Engineer: Our nanobody covers a patch of strands and neighbouring loops on an archaeal DUF4258 domain-containing protein.

The target is: MRNIIFEIIDKTGRKIHLSKERWGKHIRLLHPEIIKPEEVAEVLKKPEIINESDRGENVRWYYKYDKRRKEYFKVSVKYLNGTGYVITAHYTRKIE

The starting nanobody is: EVQLVESGGGLVQAGGSLRLSCVASGITVSKSILAWYRQPPGNERDWVATITRRIVLYADSVKGRFTVSRDNAKNTLYLQMNSLEPEDTATYYCWDFNNRIWGQGTLVTVSS

Co-folded model of the target and the binder:
């Protein structure tokens, strides 16, 4: 698990990982309100909504409501050869 | 104006089955992000299931017993409930995530 913060099985049985690079150089820098990578993993394991891009990019969006923020925690995942990796995560009121 | 109208609730014995309906107007069910929630007596609303265009998600407590489906011609969302337990007793609501609209609810009572 070098350079990987976590690898988990999502709600639908699909494998997803979060790299140290995506966490440290993307999510933490652009979305500093997301403090713990475990928050990302929890949304992937127990989402309330999974929607898919209709543009053929092999992207899924996972959403779970955060009561404290009154927003959805959105995690974007890209799949390559049946395995997913986290692209980004952020809070939003918009569901795509 | 968006409206969601639930029906099909009633009294059923444990182990039984019931099908709930949510008839929608002002939206297209096949293009919407919709959910079933339930509110047990004296408790908060709990998430039951969400349907998007291609994916259905279930709460762990109902997975394998409940099935969500749609009838696009009738613009209706269904919840098929099998192997009902007394803990399933609740008012069941459909919810439209984007319009933030609840239906009026339909009461399901499961007796032992």
């Amino acid at each position: 698990m070098r350079n990987i913060i976590f690898e988990i099985i999502d709600k639908t049985g699909r494998k997803i990982h979060l790299s140290k690079e995506r966490w440290g150089k993307h999510i933490r820098l652009l979305h500093p309100e997301i403090i713990k990578p475990e928050e990302v993993a929890e949304v992937l394991k127990k989402p309330e909504i999974i929607n898919e891009s209709d543009r053929g990019e092999n992207v899924r969006w996972y959403y779970k409501y955060d009561k404290r923020r009154k927003e959805y925690f959105k995690v974007s995942v890209k799949y390559l050869n049946g395995t997913g990796y986290v692209i980004t995560a952020h809070y939003t009121r918009k569901i795509e | 104006e968006v409206q969601l109208v639930e029906s099909g609730g009633g009294l059923v014995q444990a182990g039984g089955s019931l099908r709930l309906s949510c008839v929608a107007s002002g939206i297209t069910v096949s293009k919407s992000i919709l959910a079933w929630y339930r509110q047990p007596p004296g408790n908060e609303r709990d998430w039951v299931a969400t349907i998007t265009r291609r994916i259905v998600l279930y709460a762990d407590s109902v997975k394998g017993r409940f099935t969500v489906s749609r009838d696009n011609a009738k613009n209706t969302l269904y919840l098929q409930m099998n192997s009902l337990e007394p803990e399933d007793t609740a008012t069941y609501y459909c919810w439209d995530f984007n319009n933030r609209i609840w239906g009026q609810g339909t009461l399901v009572t499961v007796s032992s």

Where do they meet?

Analyst: Around the target strand from Glu48 to Glu52, numbering each chain sequentially rather than by an antibody scheme. All structures and outcomes here are computed predictions, not measurements.

Engineer: Is the binder with Leu57 to Pro, in CDR2, predicted to be tighter or looser?

Analyst: Far looser. Leu57 rests against target residues Pro47 through Ile50, and with proline no reliable pose emerges. Proline may remove that packing or distort the backbone. The start remains our working design.

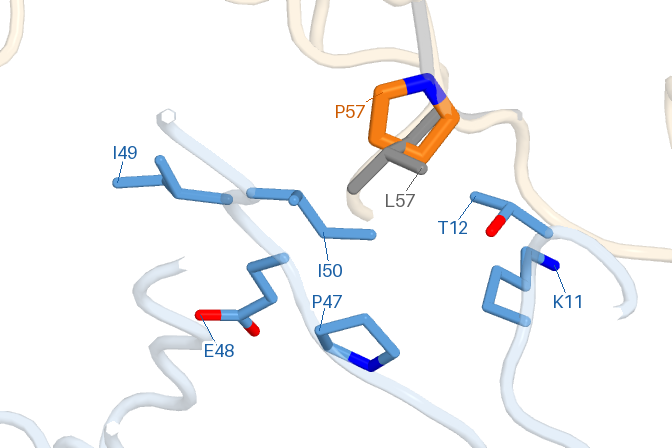
Leu57 to Pro, overlaid on the earlier pose near target Pro47 through Ile50, with the old side chain gray, the new orange and target residues blue. Here and below, any dashes link polar atoms that lie close in one sampled model; a bond that most other predictions lack is treated as absent in the text.

Engineer: Does pairing Thr52 to Tyr in CDR2 with Phe97 to Trp in CDR3 gain or lose affinity?

Analyst: Neither; predicted affinity is roughly conserved, so neither is kept. Tyrosine reaches target Glu96 but gives up threonine's hydrogen bond to the target Ile50 backbone. Tryptophan trades target Ile95 for Glu48 and Tyr65, retaining Ile49 and Tyr72. Gains and losses may cancel.

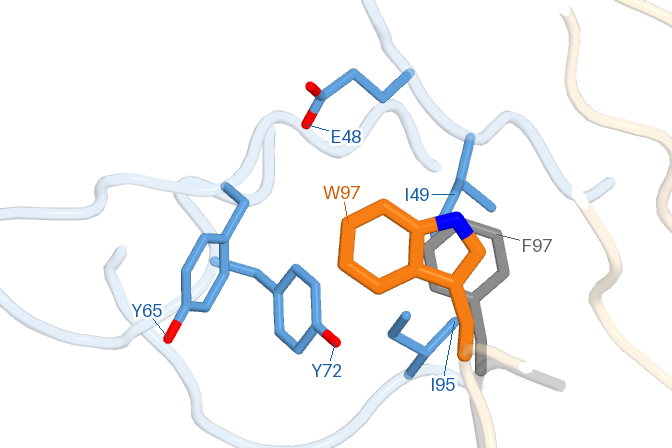
Phe97 to Trp among target Glu48, Ile49, Tyr65, Tyr72 and Ile95.

Engineer: If we make Ile33 to Met in CDR1 and Thr50 to Ser in CDR2, do we lose affinity?

Analyst: No, we are predicted to gain it. Ile33 contacts only target Ile49, whereas the longer methionine also reaches Asn51, Ile95 and Glu96. Serine preserves threonine's hydrogen bond to the target Glu48 backbone, and binder Trp47 adds another. Either mutation could be responsible, and both enter the working design.

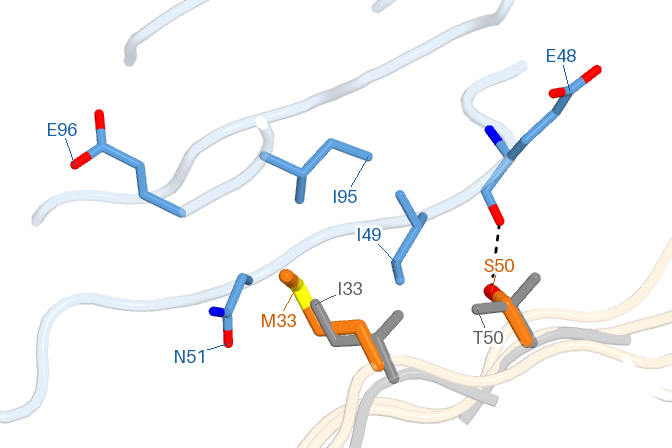
Ile33 to Met and Thr50 to Ser beside target Glu48, Ile49, Asn51, Ile95 and Glu96.

Engineer: I only have budget for variants that improve predicted binding. Does Phe97 to Met qualify?

Analyst: It doesn't; modelled binding drops sharply. Methionine keeps target Ile49 and Ile95 but misses Tyr72, and binder Met33, Ser50 and Thr52 lose contact with Ile49. Since tryptophan is tolerated in the earlier pair, an aromatic ring probably matters here.

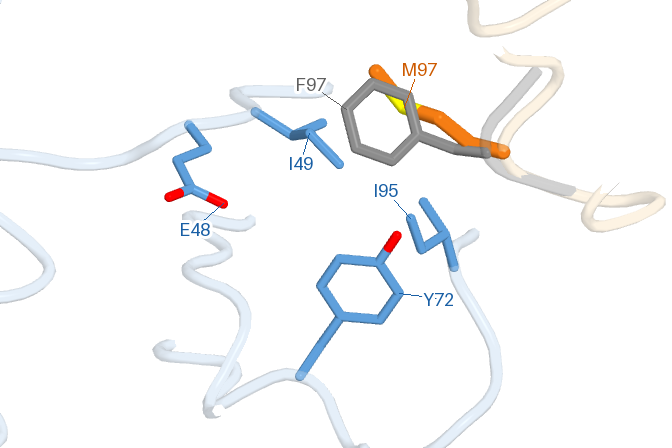
Phe97 to Met near target Ile49, Tyr72 and Ile95.

Engineer: Categorise Ser50 to Thr with Arg53 to Lys, both in CDR2: affinity-enhancing, reducing or neutral.

Analyst: Strongly reducing, by prediction. Both positions keep their contacts, including the salt bridge from 53 to target Asp54, but binder Met33 loses target Ile49, Asn51 and Glu96. Threonine's extra methyl may disturb the methionine, though this pair cannot establish that.

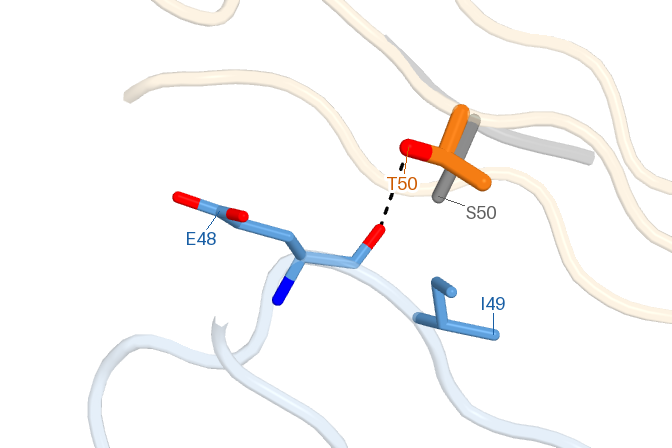
Ser50 to Thr beside target Glu48 and Ile49.

Engineer: Is Asn98 to Gln, in CDR3, tighter or looser than the working design?

Analyst: Tighter in the prediction, so it is carried forward. Asparagine's hydrogen bond to the target Ile95 backbone becomes a glancing contact, and binder Arg100 loses its bond to the target Arg93 backbone. These contacts don't explain the gain.

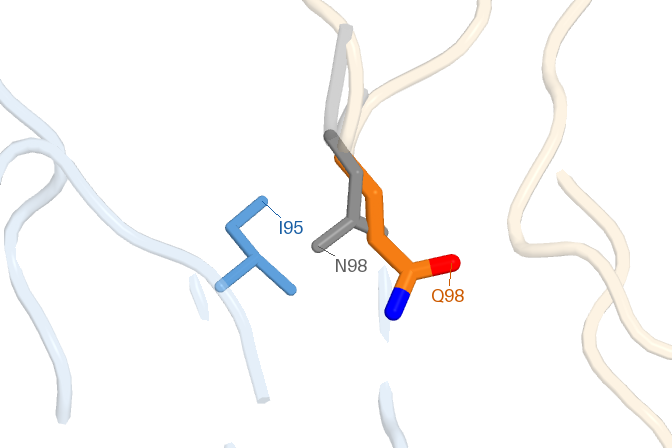
Asn98 to Gln next to target Ile95.

Engineer: Does Ile55 to Arg, in CDR2, gain or lose affinity?

Analyst: It loses a great deal of predicted affinity. Isoleucine lies against target Ile50 and Glu52. Arginine forms a salt bridge with that glutamate, but leaves Ile50 and approaches target Arg60, and the pose shifts. Lost packing and charge repulsion plausibly outweigh the new bridge.

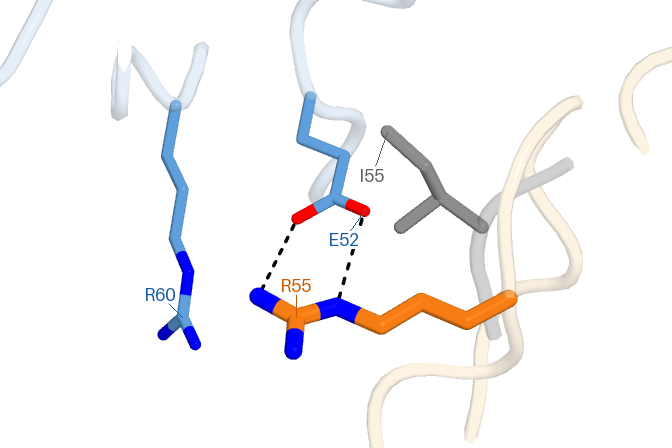
Ile55 to Arg near target Glu52 and Arg60, with the old binder overlaid on the new pose.

Engineer: If we make Leu57 to Asp, what happens to affinity?

Analyst: It is predicted to fall steeply. Leucine covers target Ile49 and Ile50, while the aspartate variant cannot be placed with confidence. A carboxylate probably suits those hydrophobic neighbours poorly.

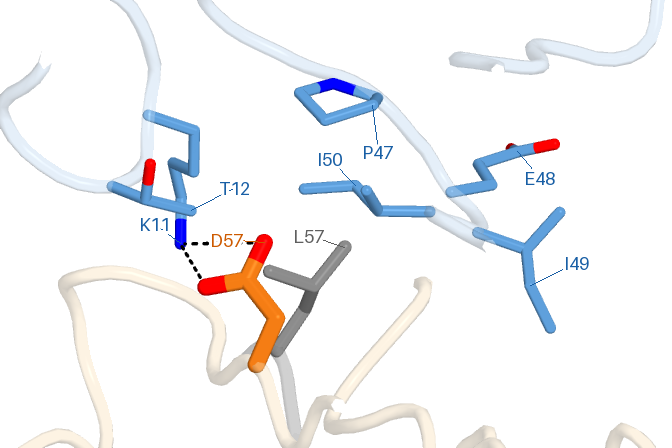
Leu57 to Asp near target Lys11, Thr12 and Pro47 through Ile50.

Engineer: Does Arg54 to Leu with Tyr58 to Asn, in CDR2, qualify for my budget?

Analyst: It doesn't; computed binding goes far down. Position 54 still grazes target Glu52, and 58 keeps its backbone hydrogen bond to target Lys11. Binder Thr52 loses contact with target Asn51, but that hardly explains so large a drop.

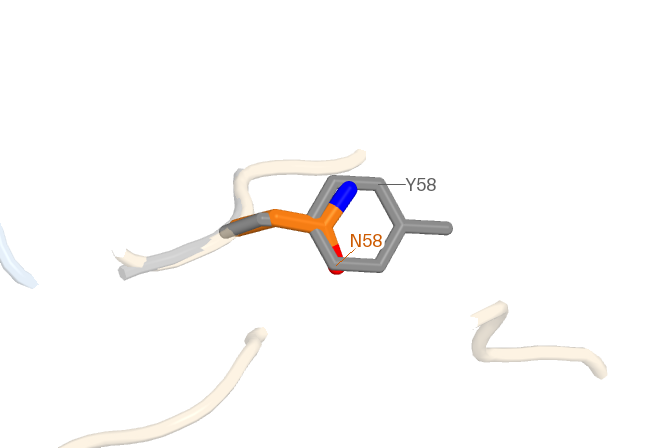
Tyr58 to Asn, with no target residue close enough to draw.

Engineer: How would you categorise Ser50 to Asn with Arg100 to Ser, in CDR3?

Analyst: As strongly affinity-reducing in the model. Ser50 bonds to the target Glu48 backbone, while Arg100 only brushes target Tyr65, Tyr72 and Arg93. That makes position 50 the likelier cause, but the variant has no dependable pose to inspect.

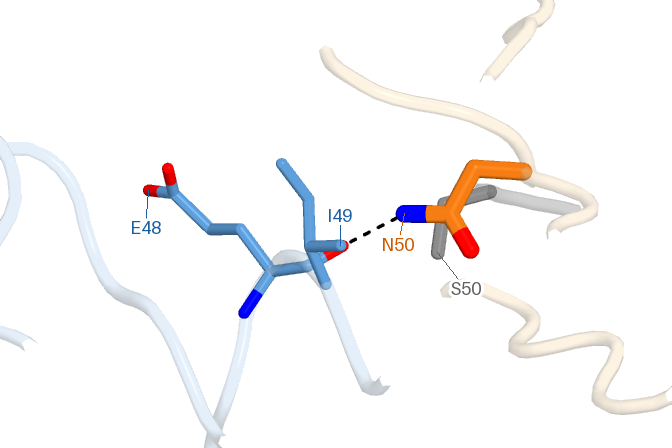
Ser50 to Asn beside target Glu48 and Ile49.

Engineer: Is Arg100 to Lys tighter or looser?

Analyst: Neither; expected affinity about matches the working design, which stays unchanged. Lysine keeps the positive charge and replaces arginine's faint contacts with a hydrogen bond to the target Arg93 backbone, without evident benefit.

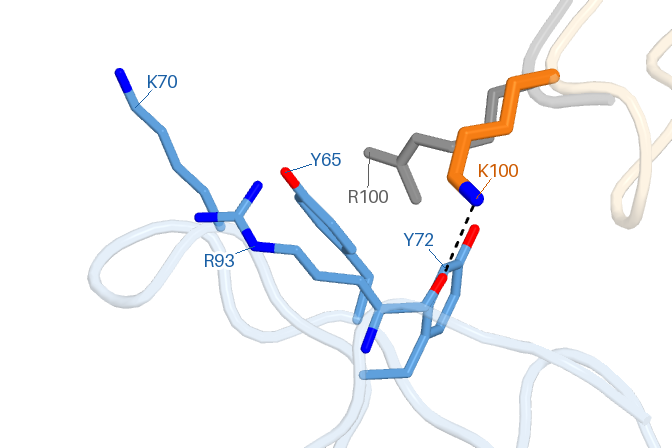
Arg100 to Lys near target Tyr65, Lys70, Tyr72 and Arg93.

Engineer: Does Ser50 to Phe with Trp95 to Arg, in CDR3, gain or lose affinity?

Analyst: It loses heavily in the prediction, and no trustworthy pose remains. Phenylalanine lacks serine's hydroxyl, and arginine puts a charge where tryptophan skims target Tyr72. Either could be disruptive.

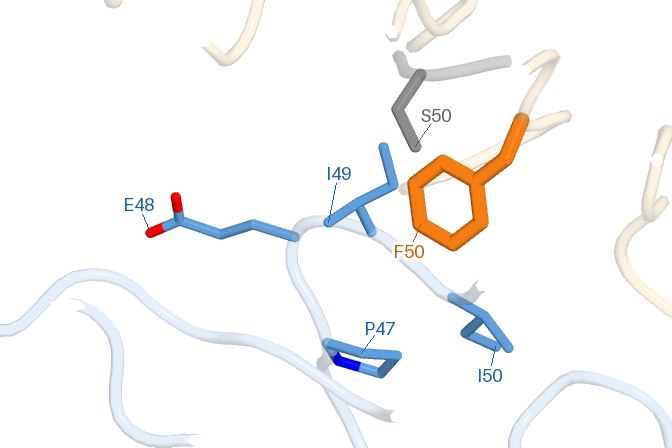
Ser50 to Phe beside target Pro47 through Ile50.

Engineer: If we pair Ser50 to Phe with Arg53 to Lys instead, do we lose affinity?

Analyst: Yes, predicted affinity falls, though less severely. Phenylalanine lies along target Glu48 through Ile50, and lysine forms a salt bridge with target Asp54. However, binder positions 37, 47 and 50 lose their hydrogen bonds to target Glu48, and binder Glu44 loses its bridge to target Lys67. The added packing apparently cannot compensate.

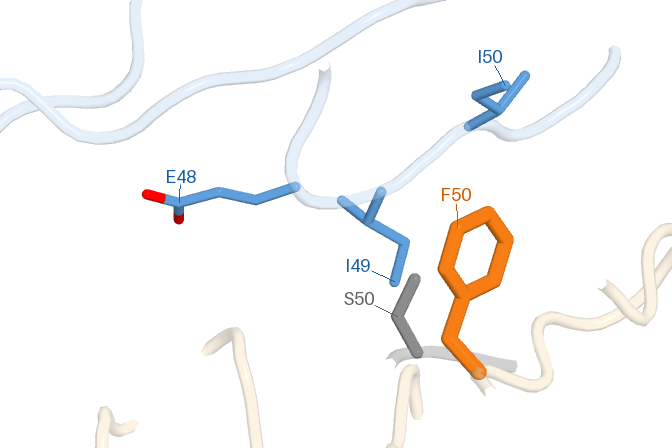
Ser50 to Phe with target Glu48, Ile49 and Ile50.

Engineer: Does Leu34 to Phe, in CDR1, with Leu57 to Tyr earn a place in the budget?

Analyst: No; expected binding is far weaker, and the pose is uncertain. Leu34 scarcely meets target Ile49, whereas Leu57 sits against both Ile49 and Ile50. Bulkier rings might crowd the interface or the nanobody's own core.

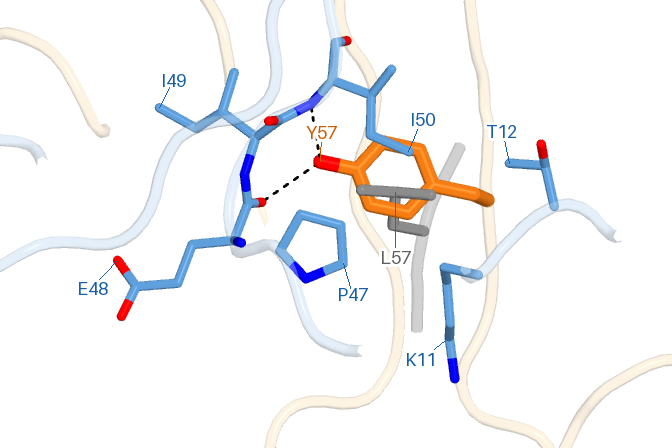
Leu57 to Tyr near target Lys11, Thr12 and Pro47 through Ile50.

Engineer: Categorise Arg53 to Lys alone.

Analyst: About affinity-neutral as modelled, so it is not adopted. Only a marginal contact with target Asp54 disappears. This suggests that position 50 drives the losses in both earlier pairs containing this mutation.

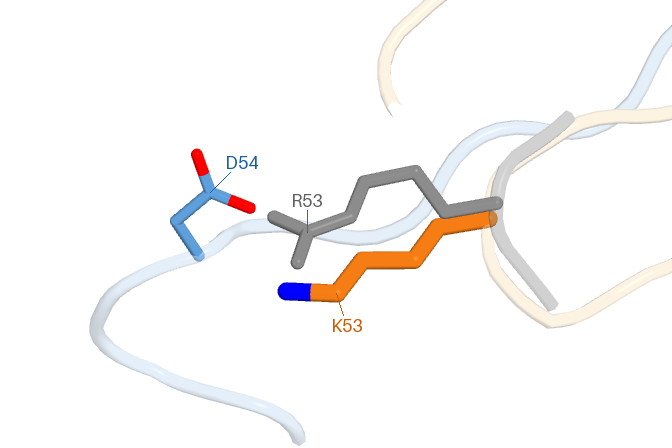
Arg53 to Lys near target Asp54.

Engineer: Is Ser50 to Thr with Thr52 to Ser tighter or looser?

Analyst: Far looser, by prediction. Both retain their bonds to the target backbone, but Ser52 exchanges packing against target Ile49 and Asn51 for a hydrogen bond to Asn51. Binder Tyr37 loses its bond to target Glu48, and binder Met33 again loses target Ile49 and Glu96, consistent with Thr50 unsettling it.

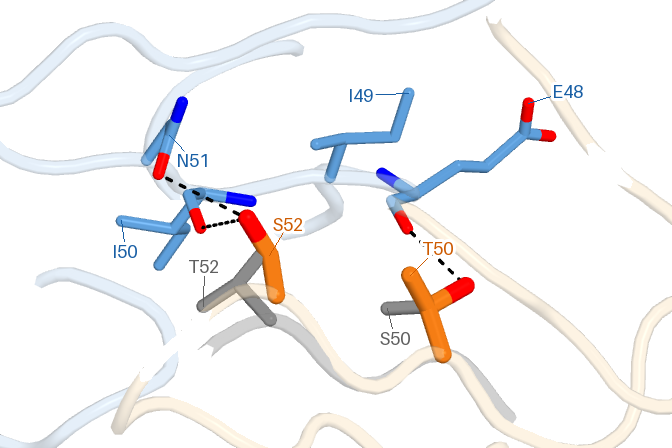
Ser50 to Thr and Thr52 to Ser along target Glu48 through Asn51.

Engineer: Does Met33 to Val gain or lose affinity?

Analyst: It loses much of its computed affinity. Valine keeps target Ile49 and Ile95 but not Asn51 or Glu96, and binder Tyr37 and Trp47 lose their bonds to target Glu48. As a single mutation, it supports the idea that methionine's reach matters.

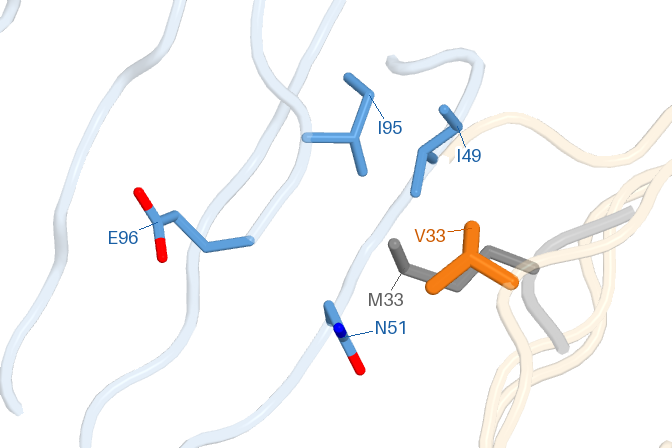
Met33 to Val among target Ile49, Asn51, Ile95 and Glu96.

Engineer: Which design comes out best overall?

Analyst: The one carrying Ile33 to Met, Thr50 to Ser and Asn98 to Gln. It is predicted to bind far better than the start, with a confidently modelled interface.

Its sequence is: EVQLVESGGGLVQAGGSLRLSCVASGITVSKSMLAWYRQPPGNERDWVASITRRIVLYADSVKGRFTVSRDNAKNTLYLQMNSLEPEDTATYYCWDFQNRIWGQGTLVTVSS

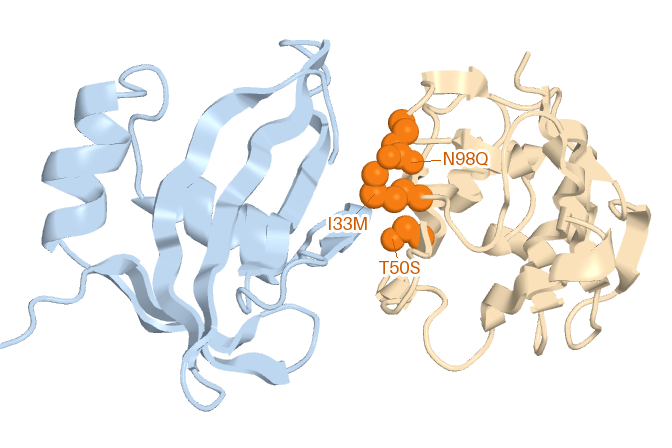
The final complex, with the target pale blue, the binder pale orange and the side chains that differ from the start as orange spheres.

Engineer: What does this target want from a binder?

Analyst: The predictions favor hydrophobic cover over target Ile49 and Ile50. On the binder, that means a long, flexible methionine at 33, isoleucine at 55, leucine at 57 and an aromatic ring at 97 that also meets target Tyr72.

They also favor hydrogen bonds along that strand, from binder Ser50 and Thr52 and framework Tyr37 and Trp47, flanked by salt bridges from binder Glu44 and Asp60 to target Lys67 and Lys11. Glutamine is preferred at binder position 98 for unclear reasons, while 53 and 100 accept either arginine or lysine.

They argue against shortening binder residue 33, removing the ring at 97, placing arginine at 55 near target Arg60, or putting proline or aspartate at 57. Every variant replacing Ser50 also fares worse, though each carries a second mutation. A new salt bridge or extra packing seems a poor trade when it costs the existing contacts along the strand.